Scientist: How does a helical minibinder grip a surface that mixes aromatic rings, acidic side chains and exposed loop backbone? The target is a DUF5666 domain-containing protein.

Target sequence: MKSFSTFAAGIILLFSLACASSSQEEINEYSGTIESVGMTSYQYGTHTLEVGEAFYALKSDTVDLGNFVGKTVTIKATKVPGYPIDGGPIYLNVISIKD

Starting binder: SKYKYFKKRFKIRFQMFISYVQKKYKKKFKKEKIEEFTEKVKKKFMKENPGIEDLSEEEIQEKINDFFDKLENKEEFKEFLAEDLQ

Colleague: It has to cover the greasy parts without leaving polar groups unpaired. Every structure and binding effect here is a computational prediction, not a measurement.

Scientist: On binder helix 1, Q15 touches target F55, M16 touches target V37, Y44 and F55, and Y20 touches target Y42. Is the mutant Q15V, M16Y, Y20M likely to hurt the interaction?

Colleague: Yes, predicted binding falls sharply, with no reliable placement of the binder. Tyrosine may be too bulky at 16, but no substitution is isolated.

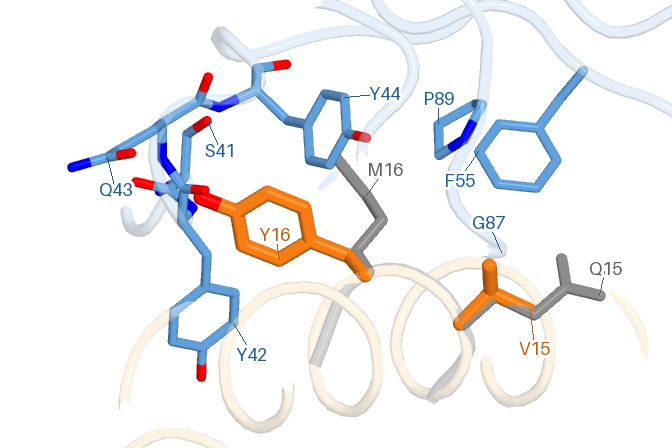
Binder M16Y and Q15V (old side chains gray, new orange) are overlaid on the earlier pose beside target S41, Y42, Q43, Y44, F55, G87 and P89 (blue). Dashes in these pictures mark polar contacts in a single prediction; a bond that most other predictions lack is treated as absent in the text.

Scientist: Binder K23 rests on target I85, while D69 on helix 3 grazes target T40 and Y42. With M16Y, K23M and D69W, would binding suffer?

Colleague: Yes, it is predicted to suffer badly. M16Y recurs, which suggests that its hydrophobic patch prefers flexible methionine.

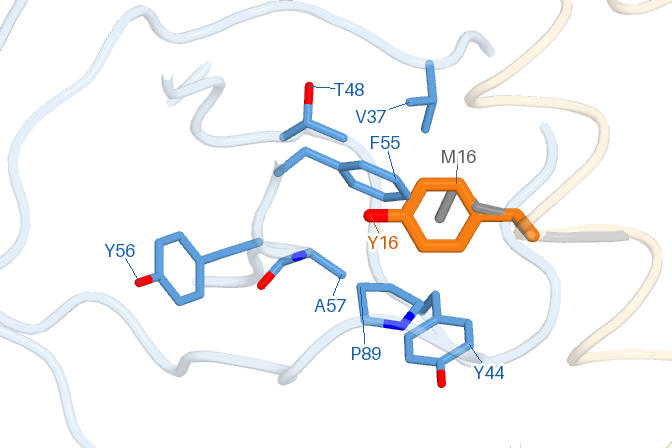
Binder M16Y is overlaid on the earlier pose near target V37, Y44 and F55.

Scientist: Binder N65 hydrogen-bonds to target V37's backbone. What do M16I, Y20V and N65M do to binding?

Colleague: They greatly weaken modelled binding. Methionine lacks asparagine's amide, and the branched replacements may not reach the target's rings.

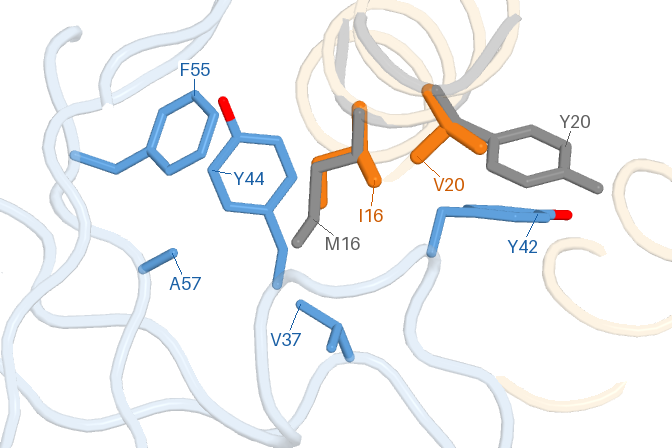
Binder M16I and Y20V are overlaid on the earlier pose near target V37, Y42, Y44 and F55.

Scientist: Binder K8 pairs with target E50 and G52's backbone, I12 lies against target E50 and F55, and S19 hydrogen-bonds to target Y44. What's the verdict on K8A, I12S and S19E?

Colleague: Unfavourable, with far weaker predicted binding. The mutant probably sacrifices a salt bridge and nonpolar packing while bringing negative charge to an acidic surface.

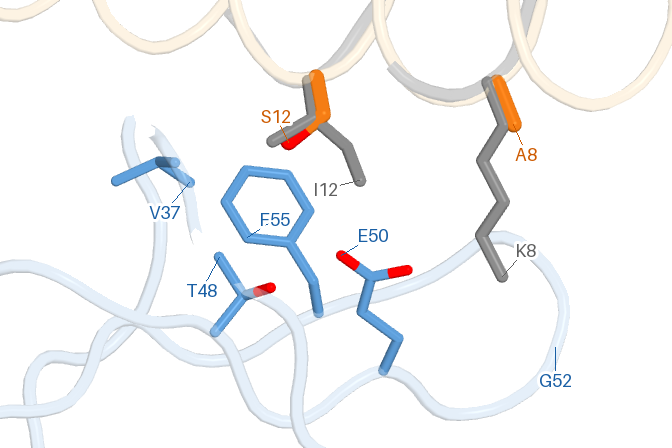
Binder I12S and K8A are overlaid on the earlier pose near target E50, G52 and F55.

Scientist: At those same contacts with target F55, Y42 and V37, do I12L, Y20E and N65H weaken the interaction?

Colleague: Yes, severely in the prediction. Trading a ring for a charge beside target Y42 may be costly, though no dependable complex emerges to show it.

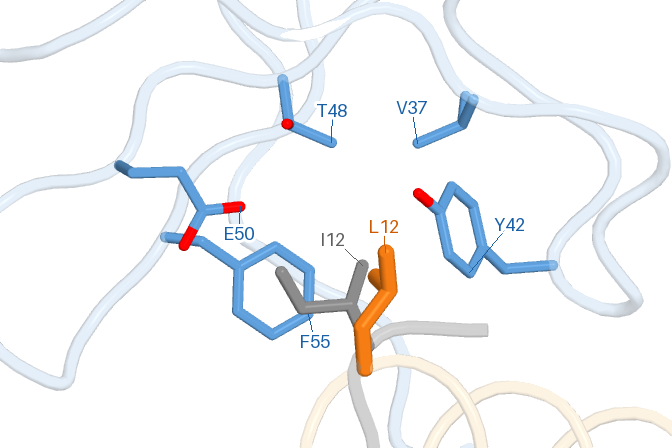
Binder I12L is shown with target V37, E50 and F55.

Scientist: Binder Q15 meets target F55, Q61 hydrogen-bonds to target S36's backbone, and I34 on helix 2 makes no lasting contact. Are Q15I, I34K and Q61L likely to hurt?

Colleague: No, they are predicted to help, and this becomes the best design so far. I15 sits against target F55 and L61 against target S36, while K34 stays unengaged. Nonpolar side chains plausibly cover these spots better than glutamine, though the credit can't be divided.

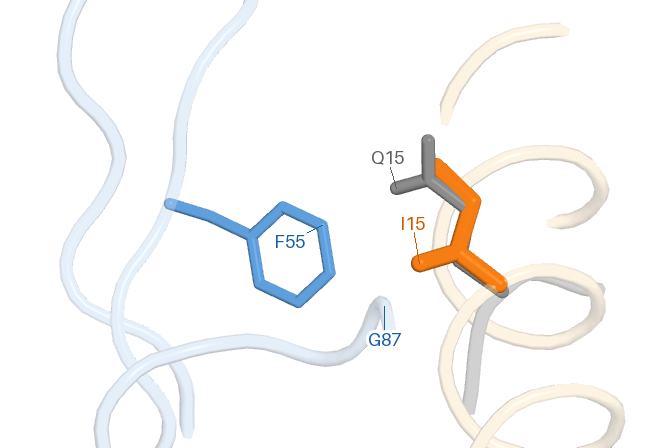
Binder Q15I is shown with target F55 and G87.

Scientist: In that design, S19 only skims target Y44 and the loop from I85 to G88. I12 still meets target E50 and F55, and binder loop residue K27 has no regular partner. With I12M, S19I and K27H, would binding suffer?

Colleague: Yes, computed binding drops steeply and the pose becomes uncertain. Isoleucine at 19 may crowd the target loop.

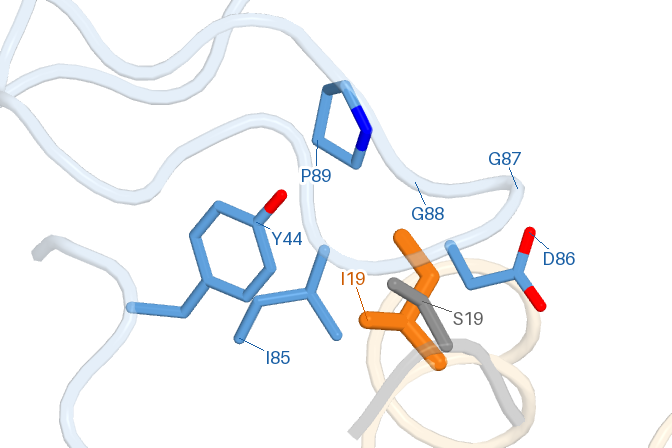
Binder S19I is overlaid on the earlier pose near target Y44, I85, D86 and G88.

Scientist: Binder R13 leans on target Y42, and D69 now brushes target M39 and T40. What do R13H, S19A and D69N do?

Colleague: They strengthen predicted binding, and all are carried forward. H13 contacts target V37 and Y42, hydrogen-bonding to the latter. A19 nestles against target Y44 and I85, and N69 bonds to the target backbone at M39 and S41. Binder F17 and F68 also settle onto target Y42, and N65 onto target G38. Alanine probably suits a tight space, while asparagine can donate hydrogen bonds that aspartate cannot.

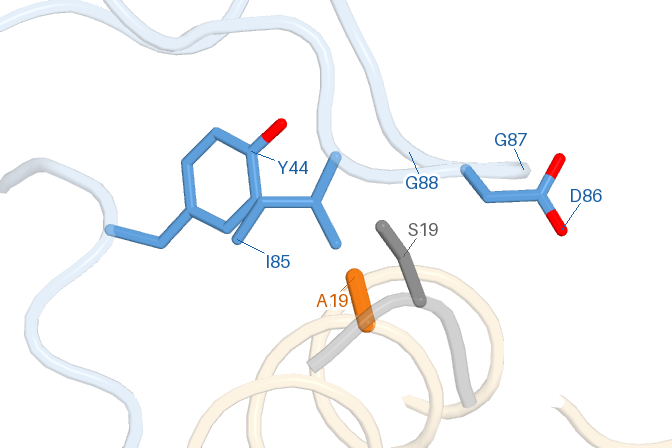
Binder S19A is shown with target Y44, I85 and D86.

Scientist: Binder R9 touches target E35 and forms a salt bridge with E50. What's the verdict on R9K, plus H13R and I15E at the contacts with target Y42 and F55?

Colleague: Strongly unfavourable for predicted binding. Without a trustworthy pose I can only infer that glutamate suits the phenyl ring poorly and lysine substitutes imperfectly for arginine.

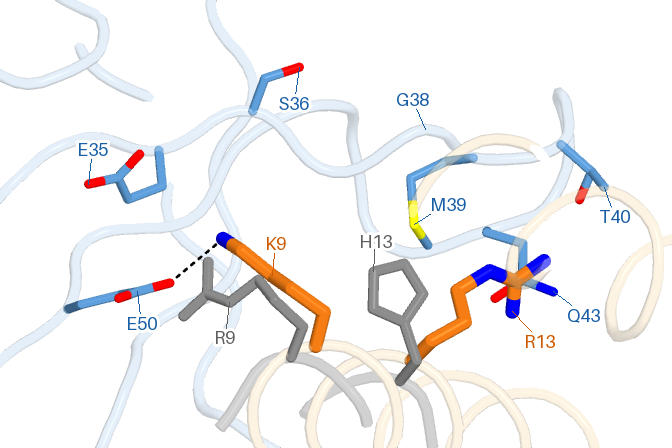
Binder H13R and R9K are shown with target E35, S36, G38 and E50.

Scientist: Binder K23 hydrogen-bonds to target Y83 and touches I85, while K28 grazes target D86. Do K23H and K28S, together with H13R beside target Y42, weaken the interaction?

Colleague: Yes, the modelled interaction weakens. R13 bonds to target V37's backbone but leaves Y42, H23 keeps only target I85, and S28 finds no stable partner. Binder A19 also loses target Y44, and N69 loses target S41. Loosening the hold on the tyrosines may explain it.

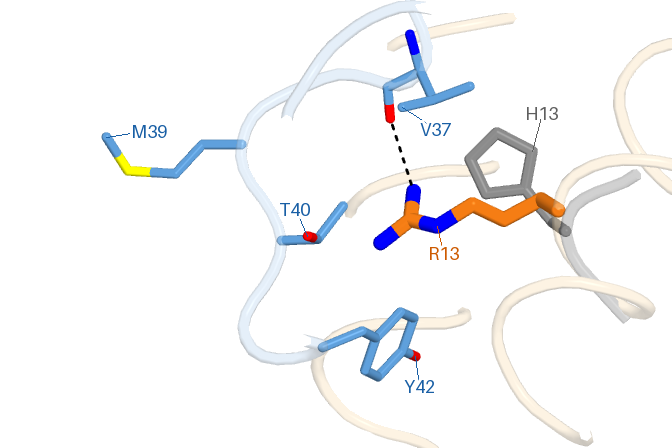
Binder H13R is shown with target V37, M39, T40 and Y42.

Scientist: Binder K11 on helix 1 and E76 on helix 4 have no persistent target contacts. Are K11R and E76D, with K28S again, likely to hurt?

Colleague: No, predicted binding improves, making this the best design so far. R11 forms a salt bridge with target E53 and bonds to its backbone, S28 hydrogen-bonds to target D86, and D76 stays uninvolved. Arginine's reach is a plausible cause, but it isn't isolated, and the serine's bond seems to depend on context.

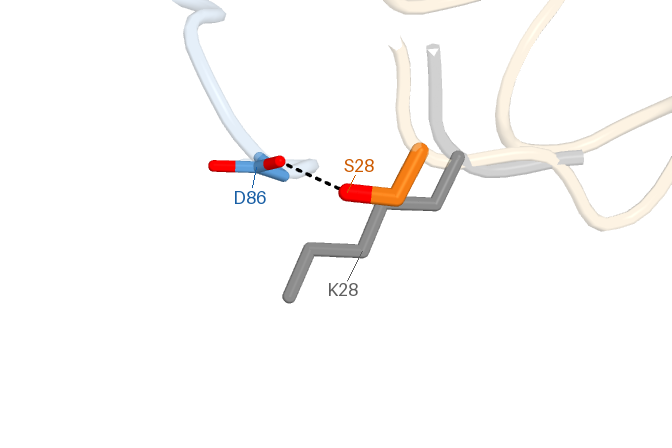
Binder K28S is shown with target D86.

Scientist: Binder A19 touches target Y44 and I85, while N65 and N69 bond to the target backbone across V37, M39 and S41. With A19L, N65R and N69V, would binding suffer?

Colleague: Yes, a large loss is predicted. L19 shifts to target D86 and G88, R65 keeps only target G38, and V69 disengages. Binder Y20 gains target S41, but Q22 loses its bond to target D86 and L61 loses target V37. The missing amides and extra bulk at 19 probably both matter.

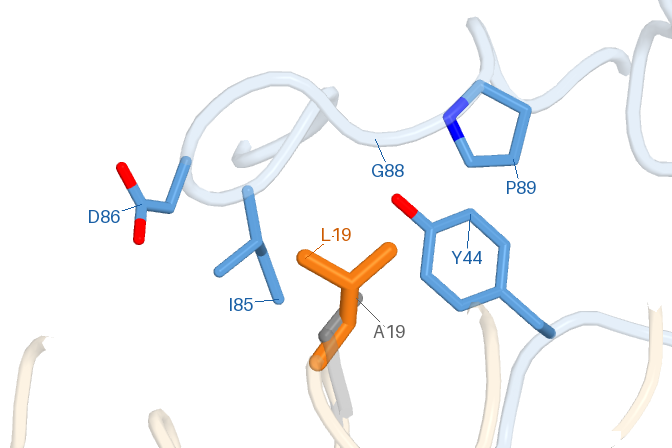
Binder A19L is shown with target Y44, I85, D86 and G88.

Scientist: Binder F17 contacts target Y42, K23 holds target Y83 and I85, and L61 covers target S36 and V37. What do F17E, K23Q and L61I do?

Colleague: They sharply weaken computed binding, leaving no clear pose. A carboxylate at 17 may disrupt the aromatic cluster around target Y42.

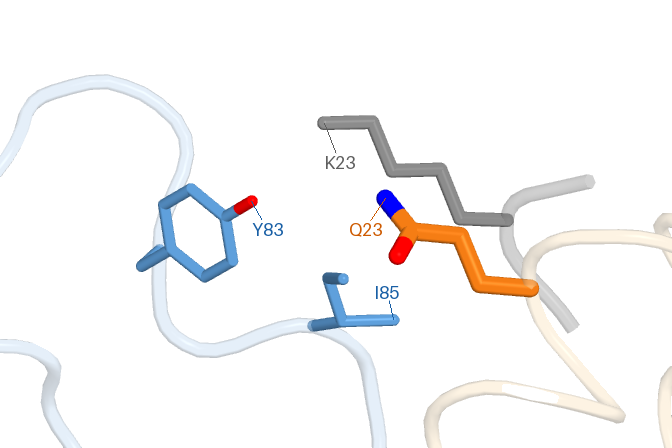
Binder K23Q is overlaid on the earlier pose near target Y83 and I85.

Scientist: What's the verdict on I12W, A19W and N69Y, where the binder meets target F55, Y44 and the M39 loop, respectively?

Colleague: Unfavourable, with much weaker expected binding. Large rings probably cannot fit where the surfaces already meet closely.

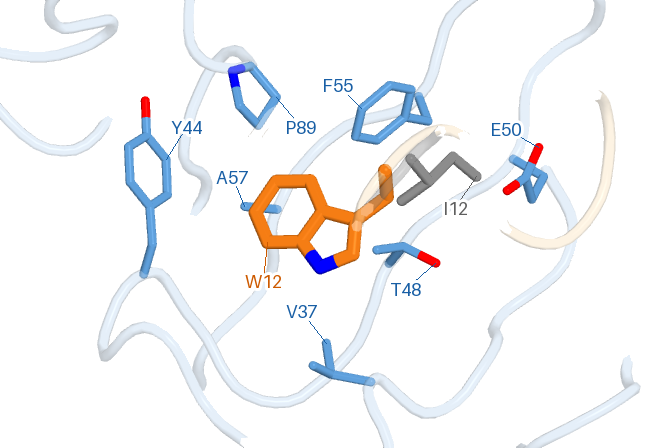
Binder I12W is shown with target V37, Y44, E50 and F55.

Scientist: Binder I15 covers target F55, while F17 and Y20 contact target Y42. Do I15V, F17D and Y20W weaken the interaction?

Colleague: Yes, the predicted interaction is far weaker. An acid at 17 is again suspect, although the resized side chains at 15 and 20 could contribute.

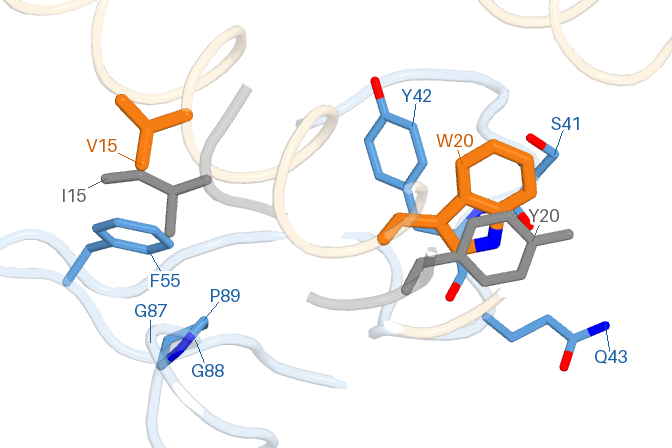
Binder Y20W and I15V are overlaid on the earlier pose near target S41, Y42 and F55.

Scientist: Binder K8 and R9 pair with target E50, and H13 bonds to target Y42. Are K8S, R9K and H13Y likely to hurt?

Colleague: Yes, they are predicted to hurt greatly, with no settled pose. Serine cannot keep the salt bridge, and tyrosine may overfill histidine's place.

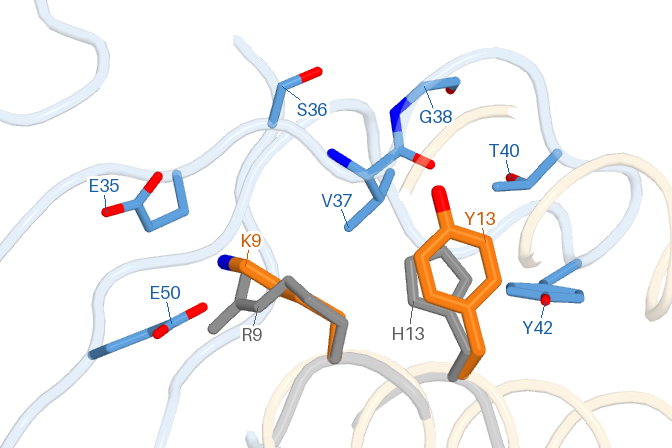
Binder H13Y and R9K are overlaid on the earlier pose near target E35, V37, Y42 and E50.

Scientist: Which design is best overall?

Colleague: The one carrying K11R, R13H, Q15I, S19A, K28S, I34K, Q61L, D69N and E76D. It is predicted to bind far better than the start, with a confidently modelled interface.

Final binder: SKYKYFKKRFRIHFIMFIAYVQKKYKKSFKKEKKEEFTEKVKKKFMKENPGIEDLSEEEILEKINDFFNKLENKEDFKEFLAEDLQ

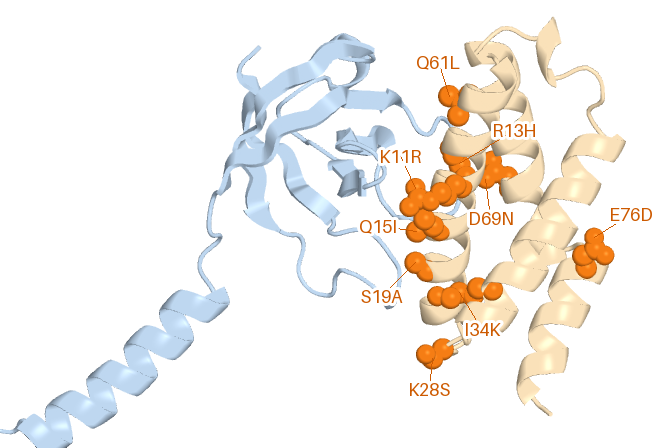
The final complex shows the target in pale blue and the binder in pale orange, with substituted side chains as orange spheres.

Scientist: So what does this target want from a binder?

Colleague: The predictions favour a nonpolar stripe on helix 1: I12, I15 and M16 over target F55, with a small A19 against target Y44 and I85. Around target Y42 they favour rings, namely binder H13, F17, Y20 and F68.

At the edges, they favour basic K8, R9 and R11 facing target E50 and E53, K23 reaching target Y83, and polar Q22 and S28 bonding to target D86. On helix 3, L61 covers target S36 and V37, while the amides of N65 and N69 pair with the target's loop backbone.

They disfavour acids at binder positions 15, 17, 19 and 20, bulk at 19, and replacing I12, M16 or those asparagines. Because the substitutions come in groups, each single-position preference remains an inference.